# Reading a Nanobody Interface Around a Buried-Edge Tryptophan

The most distinctive feature of this site is a tryptophan on a β-strand, a broad aromatic surface that several binder residues can share. It belongs to ThiS from Cyanobacteriota, a small sulfur carrier protein used in making thiamine. The binder is a nanobody, and both chains are numbered sequentially from their first residue, not by an antibody scheme.

Target, ThiS: MAEQEASTGVRVLMTVPQKQEWHCAGGRRVKDILQELQMNPEATIAIANGTLLTPDEVVPEGTELEIRSAVSGGCNHEMHQV
Starting nanobody: QVQLVESGGGLVQPGGSLRLSCAASGFTFSDGIMGWFRQDPGKEREFVAALNWRYGPTAYADSVKGRFTISRDNAKNTLYLQMNNPKPEDTAVYYCARKVNTGPNTAPEAYDYWGQGTQVTVSS

The tryptophan is the target's Trp22. Around it lie Met14, Gln20, Glu21, His23 and Cys24 on strands, Ile33, Glu36 and Leu37 on a helix, and Gln18, Gln38 and Met39 in loops. In the starting nanobody, Ile33, Ala50, Ala59 and Pro104 cover Trp22, while Lys65 forms a salt bridge with the target's Glu21. Every structure and every outcome below was computed by a model; none has been tested in the laboratory.

Each design was compared with the baseline, the best design up to that point.

## CDR3 along the Gln18–Gln20 edge

The first design was T106V + A107G. In the baseline, the binder's Thr106 lay against the target's Gln20, and Ala107 made only slight contact with Gln18. The pair was predicted to bind worse, so the baseline stayed. Val106 reached Met14 as well as Gln20, but the whole binder settled differently: Pro57 lost Leu37, and Gly103 lost its backbone hydrogen bond with Gln38. The gains probably did not repay those losses, though the two replacements cannot be judged separately.

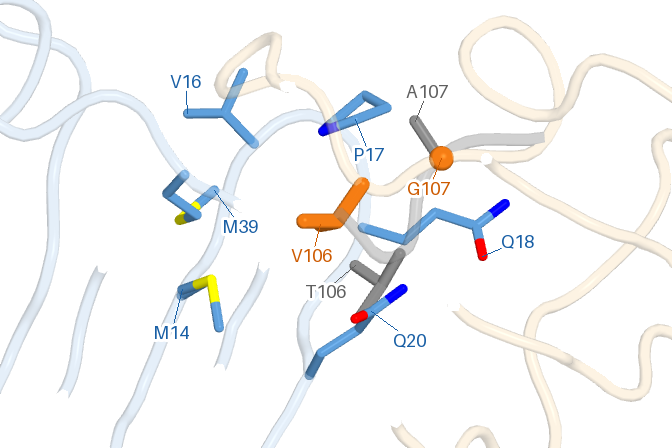
T106V + A107G near the target's Met14, Gln18 and Gln20, with the old side chain gray, the new one orange and the target blue. Dashes in these pictures mark polar contacts in a single prediction; only those that persist from model to model count as bonds in the text.

Next came G103N + P104G. Gly103 shared a backbone hydrogen bond with the target's Gln38; Pro104 touched Met14, Trp22 and Met39, and its backbone bonded to Gln20. The combination was predicted to be strongly deleterious, and the baseline was kept. The model gave no reliable placement for either new residue. Losing the proline side chain from a nonpolar patch is a plausible cause, but this pair alone cannot show it.

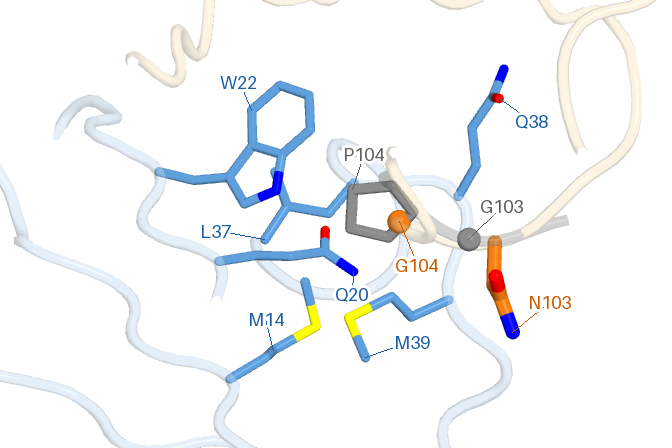
G103N + P104G near the target's Met14, Trp22, Gln38 and Met39.

The design Y55N + T102V altered two loops at once. The binder's Tyr55, in CDR2, lay against the target's Glu36, and Thr102 sat lightly beside Gln38. It was predicted to bind much more weakly and was set aside. Neither new side chain could be placed with confidence. Asparagine is smaller than tyrosine and not aromatic, and valine lacks threonine's hydroxyl, so either change may have hurt.

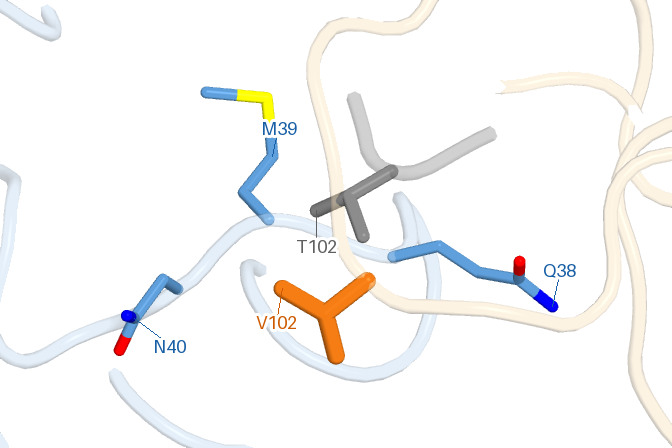
T102V, from the paired design, near the target's Gln38 and Met39.

P104G was then made alone, removing the side chain that met Met14, Trp22 and Met39 on the target. The modelled interaction became far weaker, and the baseline did not change. Again no dependable pose emerged. Because this was a single replacement, it shows that glycine at 104 is enough for a large predicted loss, probably because it offers no side chain to cover the tryptophan.

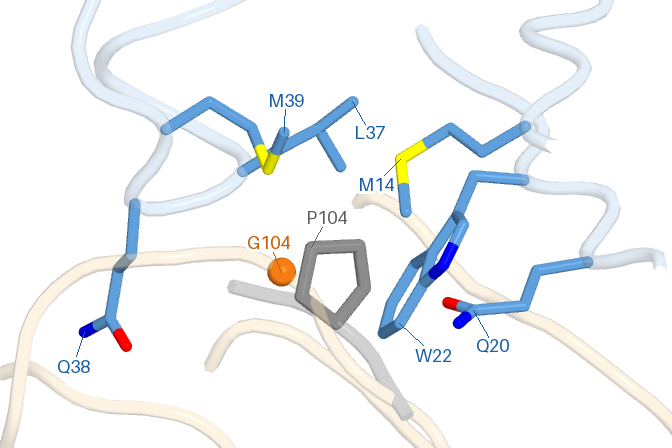
P104G alone, near the target's Met14, Trp22 and Met39.

T106I returned to the residue resting on the target's Gln20, exchanging threonine for a larger, nonpolar side chain. It was predicted to bind better and became the new baseline. Ile106 touched both Gln18 and Gln20. Its extra size likely lets it cover more of the two glutamines than threonine did.

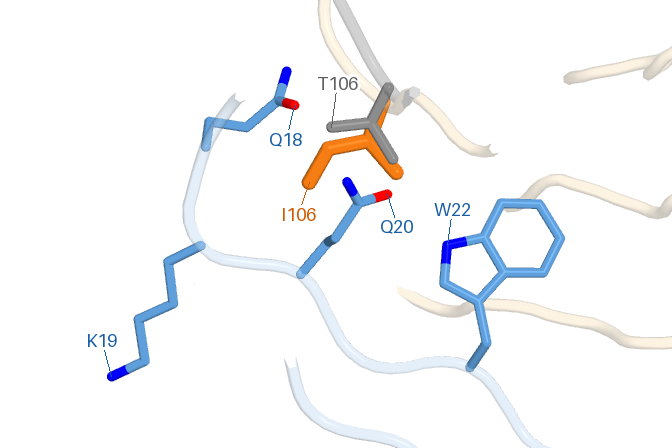
T106I near the target's Gln18 and Gln20.

V100S made a CDR3 residue polar, although Val100 had no steady contact with the target. The replacement was predicted to be deleterious, so Val100 remained. Ser100 made no steady contact either. The binder's Asn52 lost its hydrogen bond to Gln38, but the contacts do not explain how a change at 100 would cause that.

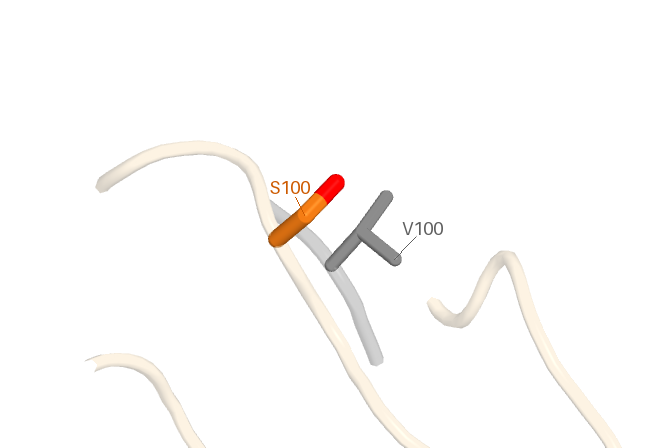
V100S, with no target residue close enough to be drawn.

## CDR2 over the helix, and the turn into CDR3

P57Y replaced a compact CDR2 residue with a large aromatic one. The binder's Pro57 lay against Cys24, Glu36 and Leu37 of the target. This design was predicted to bind worse, and the baseline held. Yet Tyr57 touched all three, added Trp22 and the target's Ile33, and formed a hydrogen bond to Glu36. Elsewhere Asn52 lost its bond to Gln38, and Pro104 lost Met39. Fitting the larger ring may have cost more than it gained.

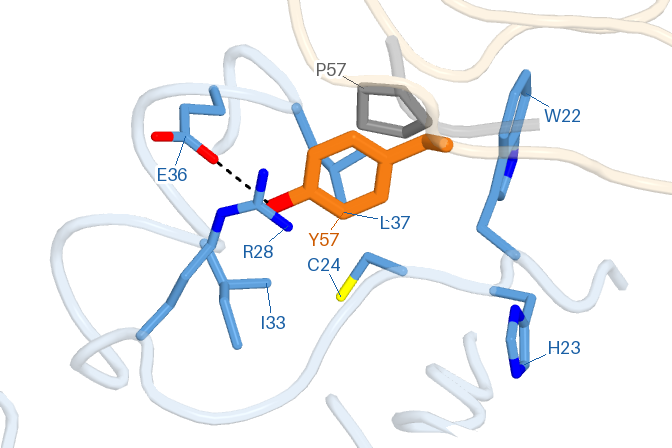
P57Y near the target's Trp22, Cys24, Ile33, Glu36 and Leu37.

W53L + G103K paired a CDR2 change with one in CDR3. Trp53 had no steady contact with the target, and Gly103 brushed Leu37 and Gln38. Together the replacements were predicted to be beneficial, and both were carried forward. Leu53 still made no steady contact, while Lys103 lay along Gln38, Thr102 gained a hydrogen bond to Gln38, and Pro104 reached Leu37. Asn52's bond to Gln38 and Pro104's contact with Met39 were lost. Lysine's longer side chain may help, but Leu53's share is unknown.

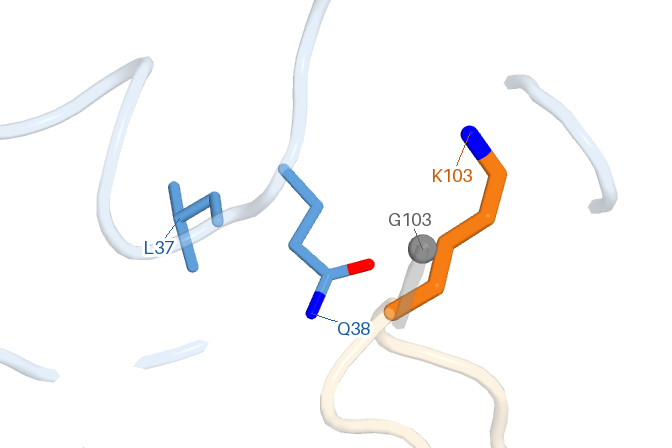
G103K, from the paired design, near the target's Leu37 and Gln38.

I33V + N105Y touched both ends of the site. The binder's Ile33 rested on Trp22; Asn105 made a side-chain hydrogen bond to Gln18 and a backbone one to Gln20. The modelled interaction was much weaker, and neither replacement was kept. The new residues had no trustworthy position. Tyrosine is far bulkier than asparagine and lacks its amide, so it may not suit that spot, but valine's effect was not separated.

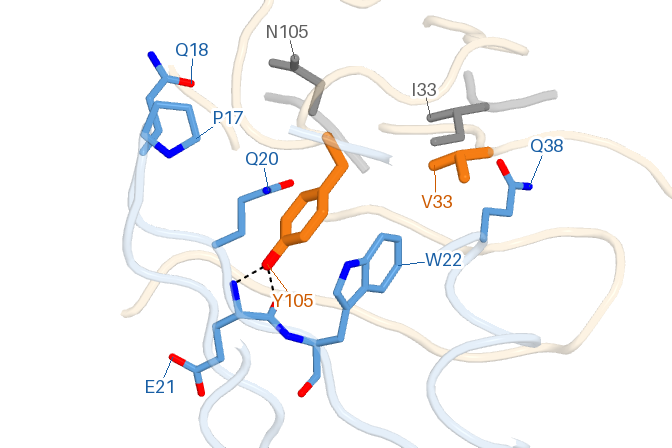
I33V + N105Y near the target's Gln18, Gln20 and Trp22.

T102I tested the threonine that now hydrogen-bonded to the target's Gln38. It was predicted to bind far more weakly, leaving Thr102 in place. The model could not settle on a pose. Isoleucine cannot form a side-chain hydrogen bond, which probably leaves the polar Gln38 without its partner.

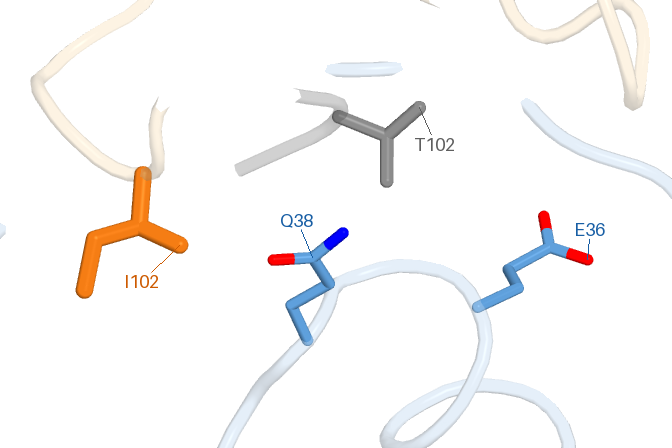
T102I laid onto the earlier design's pose, near the target's Glu36 and Gln38.

I106D put a negative charge where Ile106 covered the target's Gln18 and Gln20. The replacement was predicted to be highly deleterious, and Ile106 stayed. No credible placement was found for Asp106. A short, charged side chain probably gives up the nonpolar cover that isoleucine supplied.

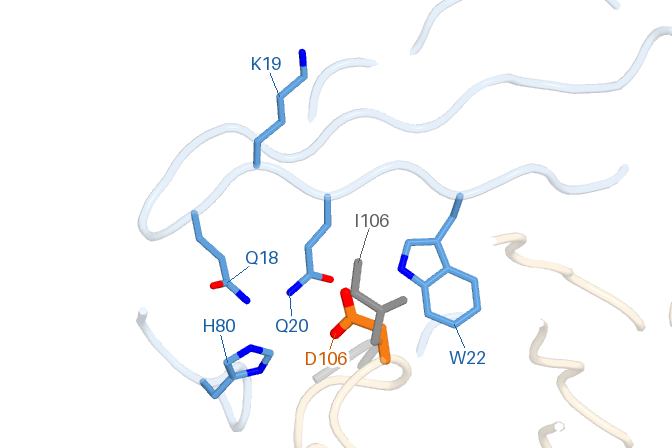
I106D near the target's Gln18, Gln20 and Trp22.

Y55R + T102F exchanged the tyrosine against Glu36 for a positive charge, and the threonine bonded to Gln38 for an aromatic ring. The prediction was much worse binding, so the baseline was unchanged. Arg55 only grazed Glu36, despite the opposite charges. Phe102 lay on Gln38 but could not replace the hydrogen bond, and Asn105 lost its backbone bond to Gln20. The loss probably reflects these missing contacts, without showing which replacement mattered more.

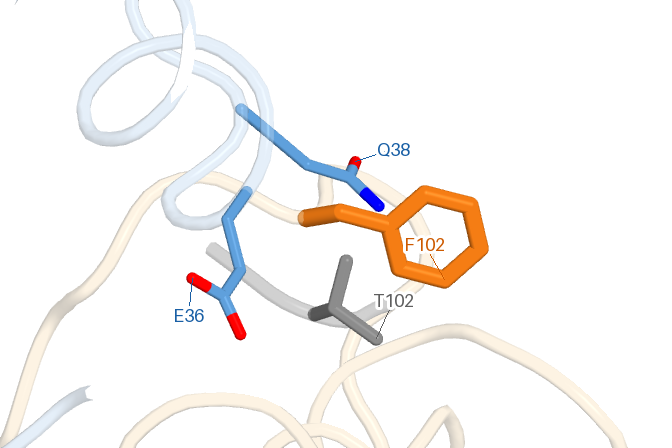
T102F, from the paired design, near the target's Glu36 and Gln38.

Y55R + T102Y kept the arginine but gave residue 102 a ring with a hydroxyl. The baseline contacts at stake were the same: Tyr55 on Glu36, Thr102 bonded to Gln38. This too was predicted to bind far worse and was dropped. Neither residue had a confident position. Tyrosine's hydroxyl did not rescue the pair, perhaps because the side chain is much larger than threonine.

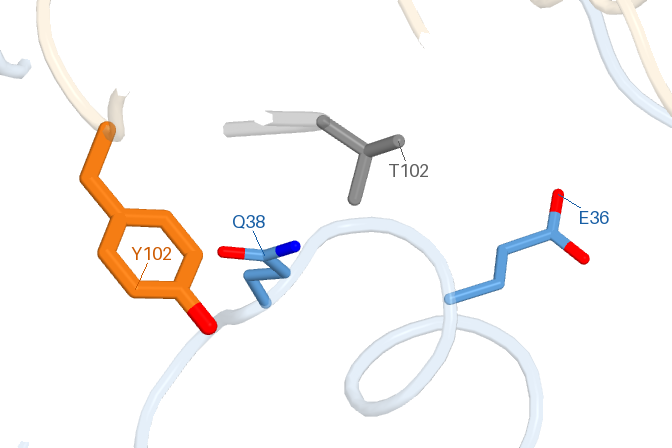
T102Y, from the paired design, laid onto the earlier design's pose near the target's Glu36 and Gln38.

## Residues 52, 57, 104 and 106 around Trp22

N52I + P104L placed two branched, nonpolar side chains near the tryptophan. Asn52 had only slight contact with the target's Trp22 and Glu36; Pro104 covered Met14, Trp22 and Leu37, with a backbone bond to Gln20. The pair was predicted to bind more tightly and became the baseline. Ile52 now lay against Trp22, Leu37 and Gln38, while Leu104 kept all of proline's contacts. The added nonpolar contact at 52 is the likelier benefit, though the two were not tested apart.

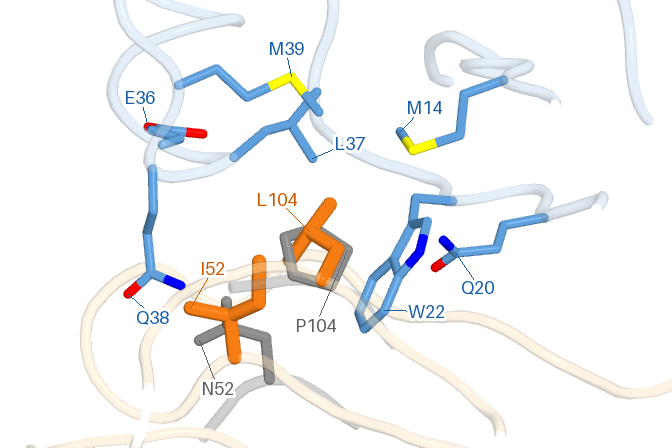
N52I + P104L near the target's Met14, Trp22, Leu37 and Gln38.

P57Y was then tried on this new background, again replacing the proline beside the target's Cys24, Glu36 and Leu37. The modelled interaction became far weaker, and Pro57 was retained. Tyr57 again reached Trp22 and bonded to Glu36, but the binder's position changed, and Ile52 lost Leu37 and Gln38. The bulky ring may have competed with its neighbors for space.

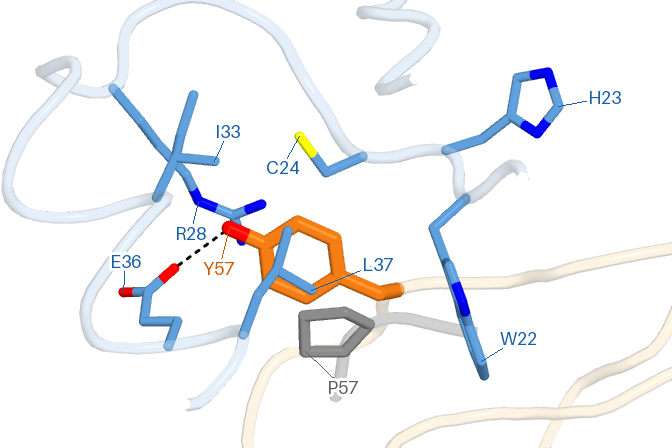
P57Y beside Ile52 and Leu104, near the target's Trp22, Cys24, Glu36 and Leu37.

I106A trimmed the side chain covering the target's Gln18 and Gln20. It was predicted to be strongly deleterious, and Ile106 was kept. Ala106 made only slight contact with Gln18, and Ile52 and Tyr55 both lost Gln38. Alanine is probably too small to fill this position.

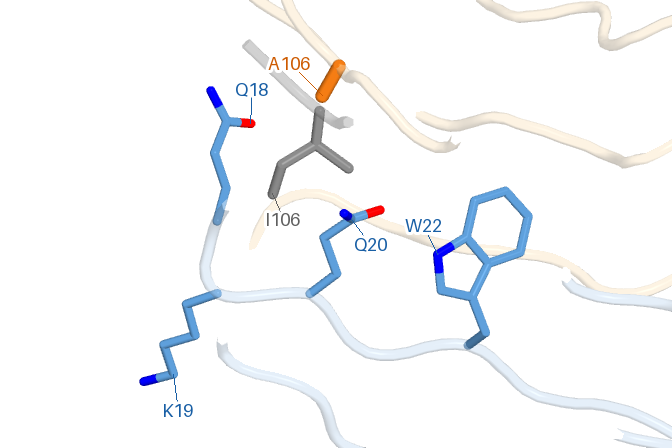
I106A near the target's Gln18 and Gln20.

P57Y + L104P brought the tyrosine in together with a return to proline at 104. Pro57 touched the target's Cys24, Glu36 and Leu37; Leu104 covered Met14, Trp22 and Leu37. The combination was predicted to bind better and became the baseline. Tyr57 added Trp22, the target's Ile33 and a hydrogen bond to Glu36. Pro104 regained Met39, and the binder's Ile33 returned to Trp22, although Ile52 lost Leu37 and Gln38. With Tyr57 present, the more compact proline probably fits better than leucine.

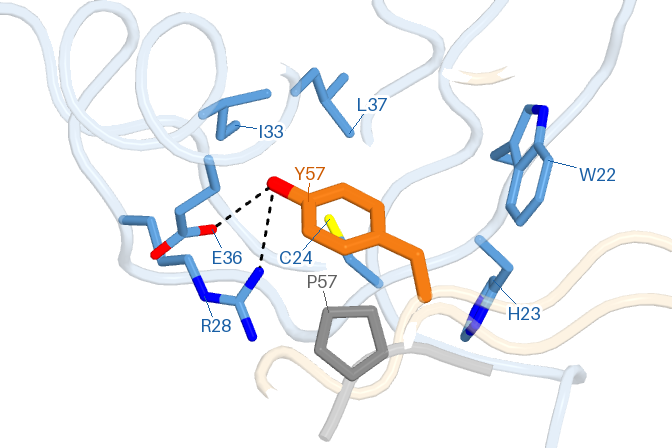
P57Y, from the design with L104P, near the target's Trp22, Ile33, Glu36 and Leu37.

## What this target wants from a binder

The last baseline is the best design overall, predicted to bind far better than the starting nanobody. It carries N52I, W53L, P57Y, G103K and T106I, with the original proline at 104.

Best design: QVQLVESGGGLVQPGGSLRLSCAASGFTFSDGIMGWFRQDPGKEREFVAALILRYGYTAYADSVKGRFTISRDNAKNTLYLQMNNPKPEDTAVYYCARKVNTKPNIAPEAYDYWGQGTQVTVSS

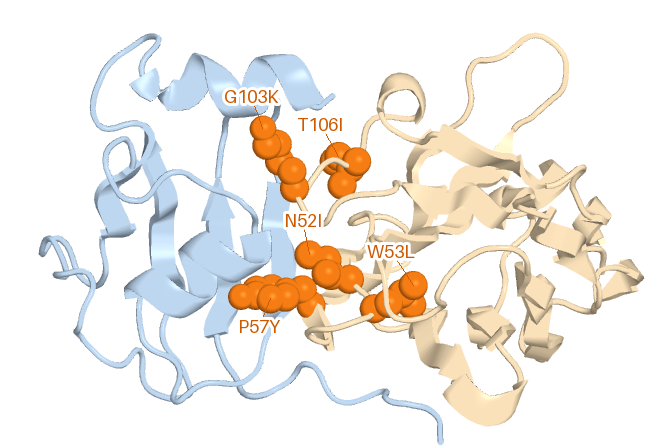
The whole complex, with the target pale blue, the binder pale orange and the changed side chains shown as orange spheres.

The predictions favor nonpolar cover for Trp22. In the best design it comes from the binder's Ile33, Ala50, Ile52, Ala59 and Pro104, joined by Tyr57. Position 104 needs a nonpolar side chain: glycine failed badly there even alone, while proline and leucine each appeared in improved designs. Their ranking is clear only beside Tyr57, where proline was favored. Tyr57 itself depends on its surroundings, since it was unfavorable in two backgrounds and favorable in a third.

Along Gln18 and Gln20, position 106 favors isoleucine; threonine was weaker, and alanine and aspartate were much worse. Valine was tried only alongside A107G, so it remains unresolved. Near Gln38, position 102 favors a small side chain that can hydrogen-bond. Isoleucine failed alone, and valine, phenylalanine and tyrosine failed in pairs. Lys103 and Ile52 look useful, but each arrived with a partner.

Keeping Tyr55 against Glu36, Asn105 by Gln18 and Lys65 paired with Glu21 is a sensible default, though the first two were changed only in combinations and Lys65 never was. The predictions warn most clearly against emptying position 104, shrinking or charging position 106, and removing the hydroxyl at 102.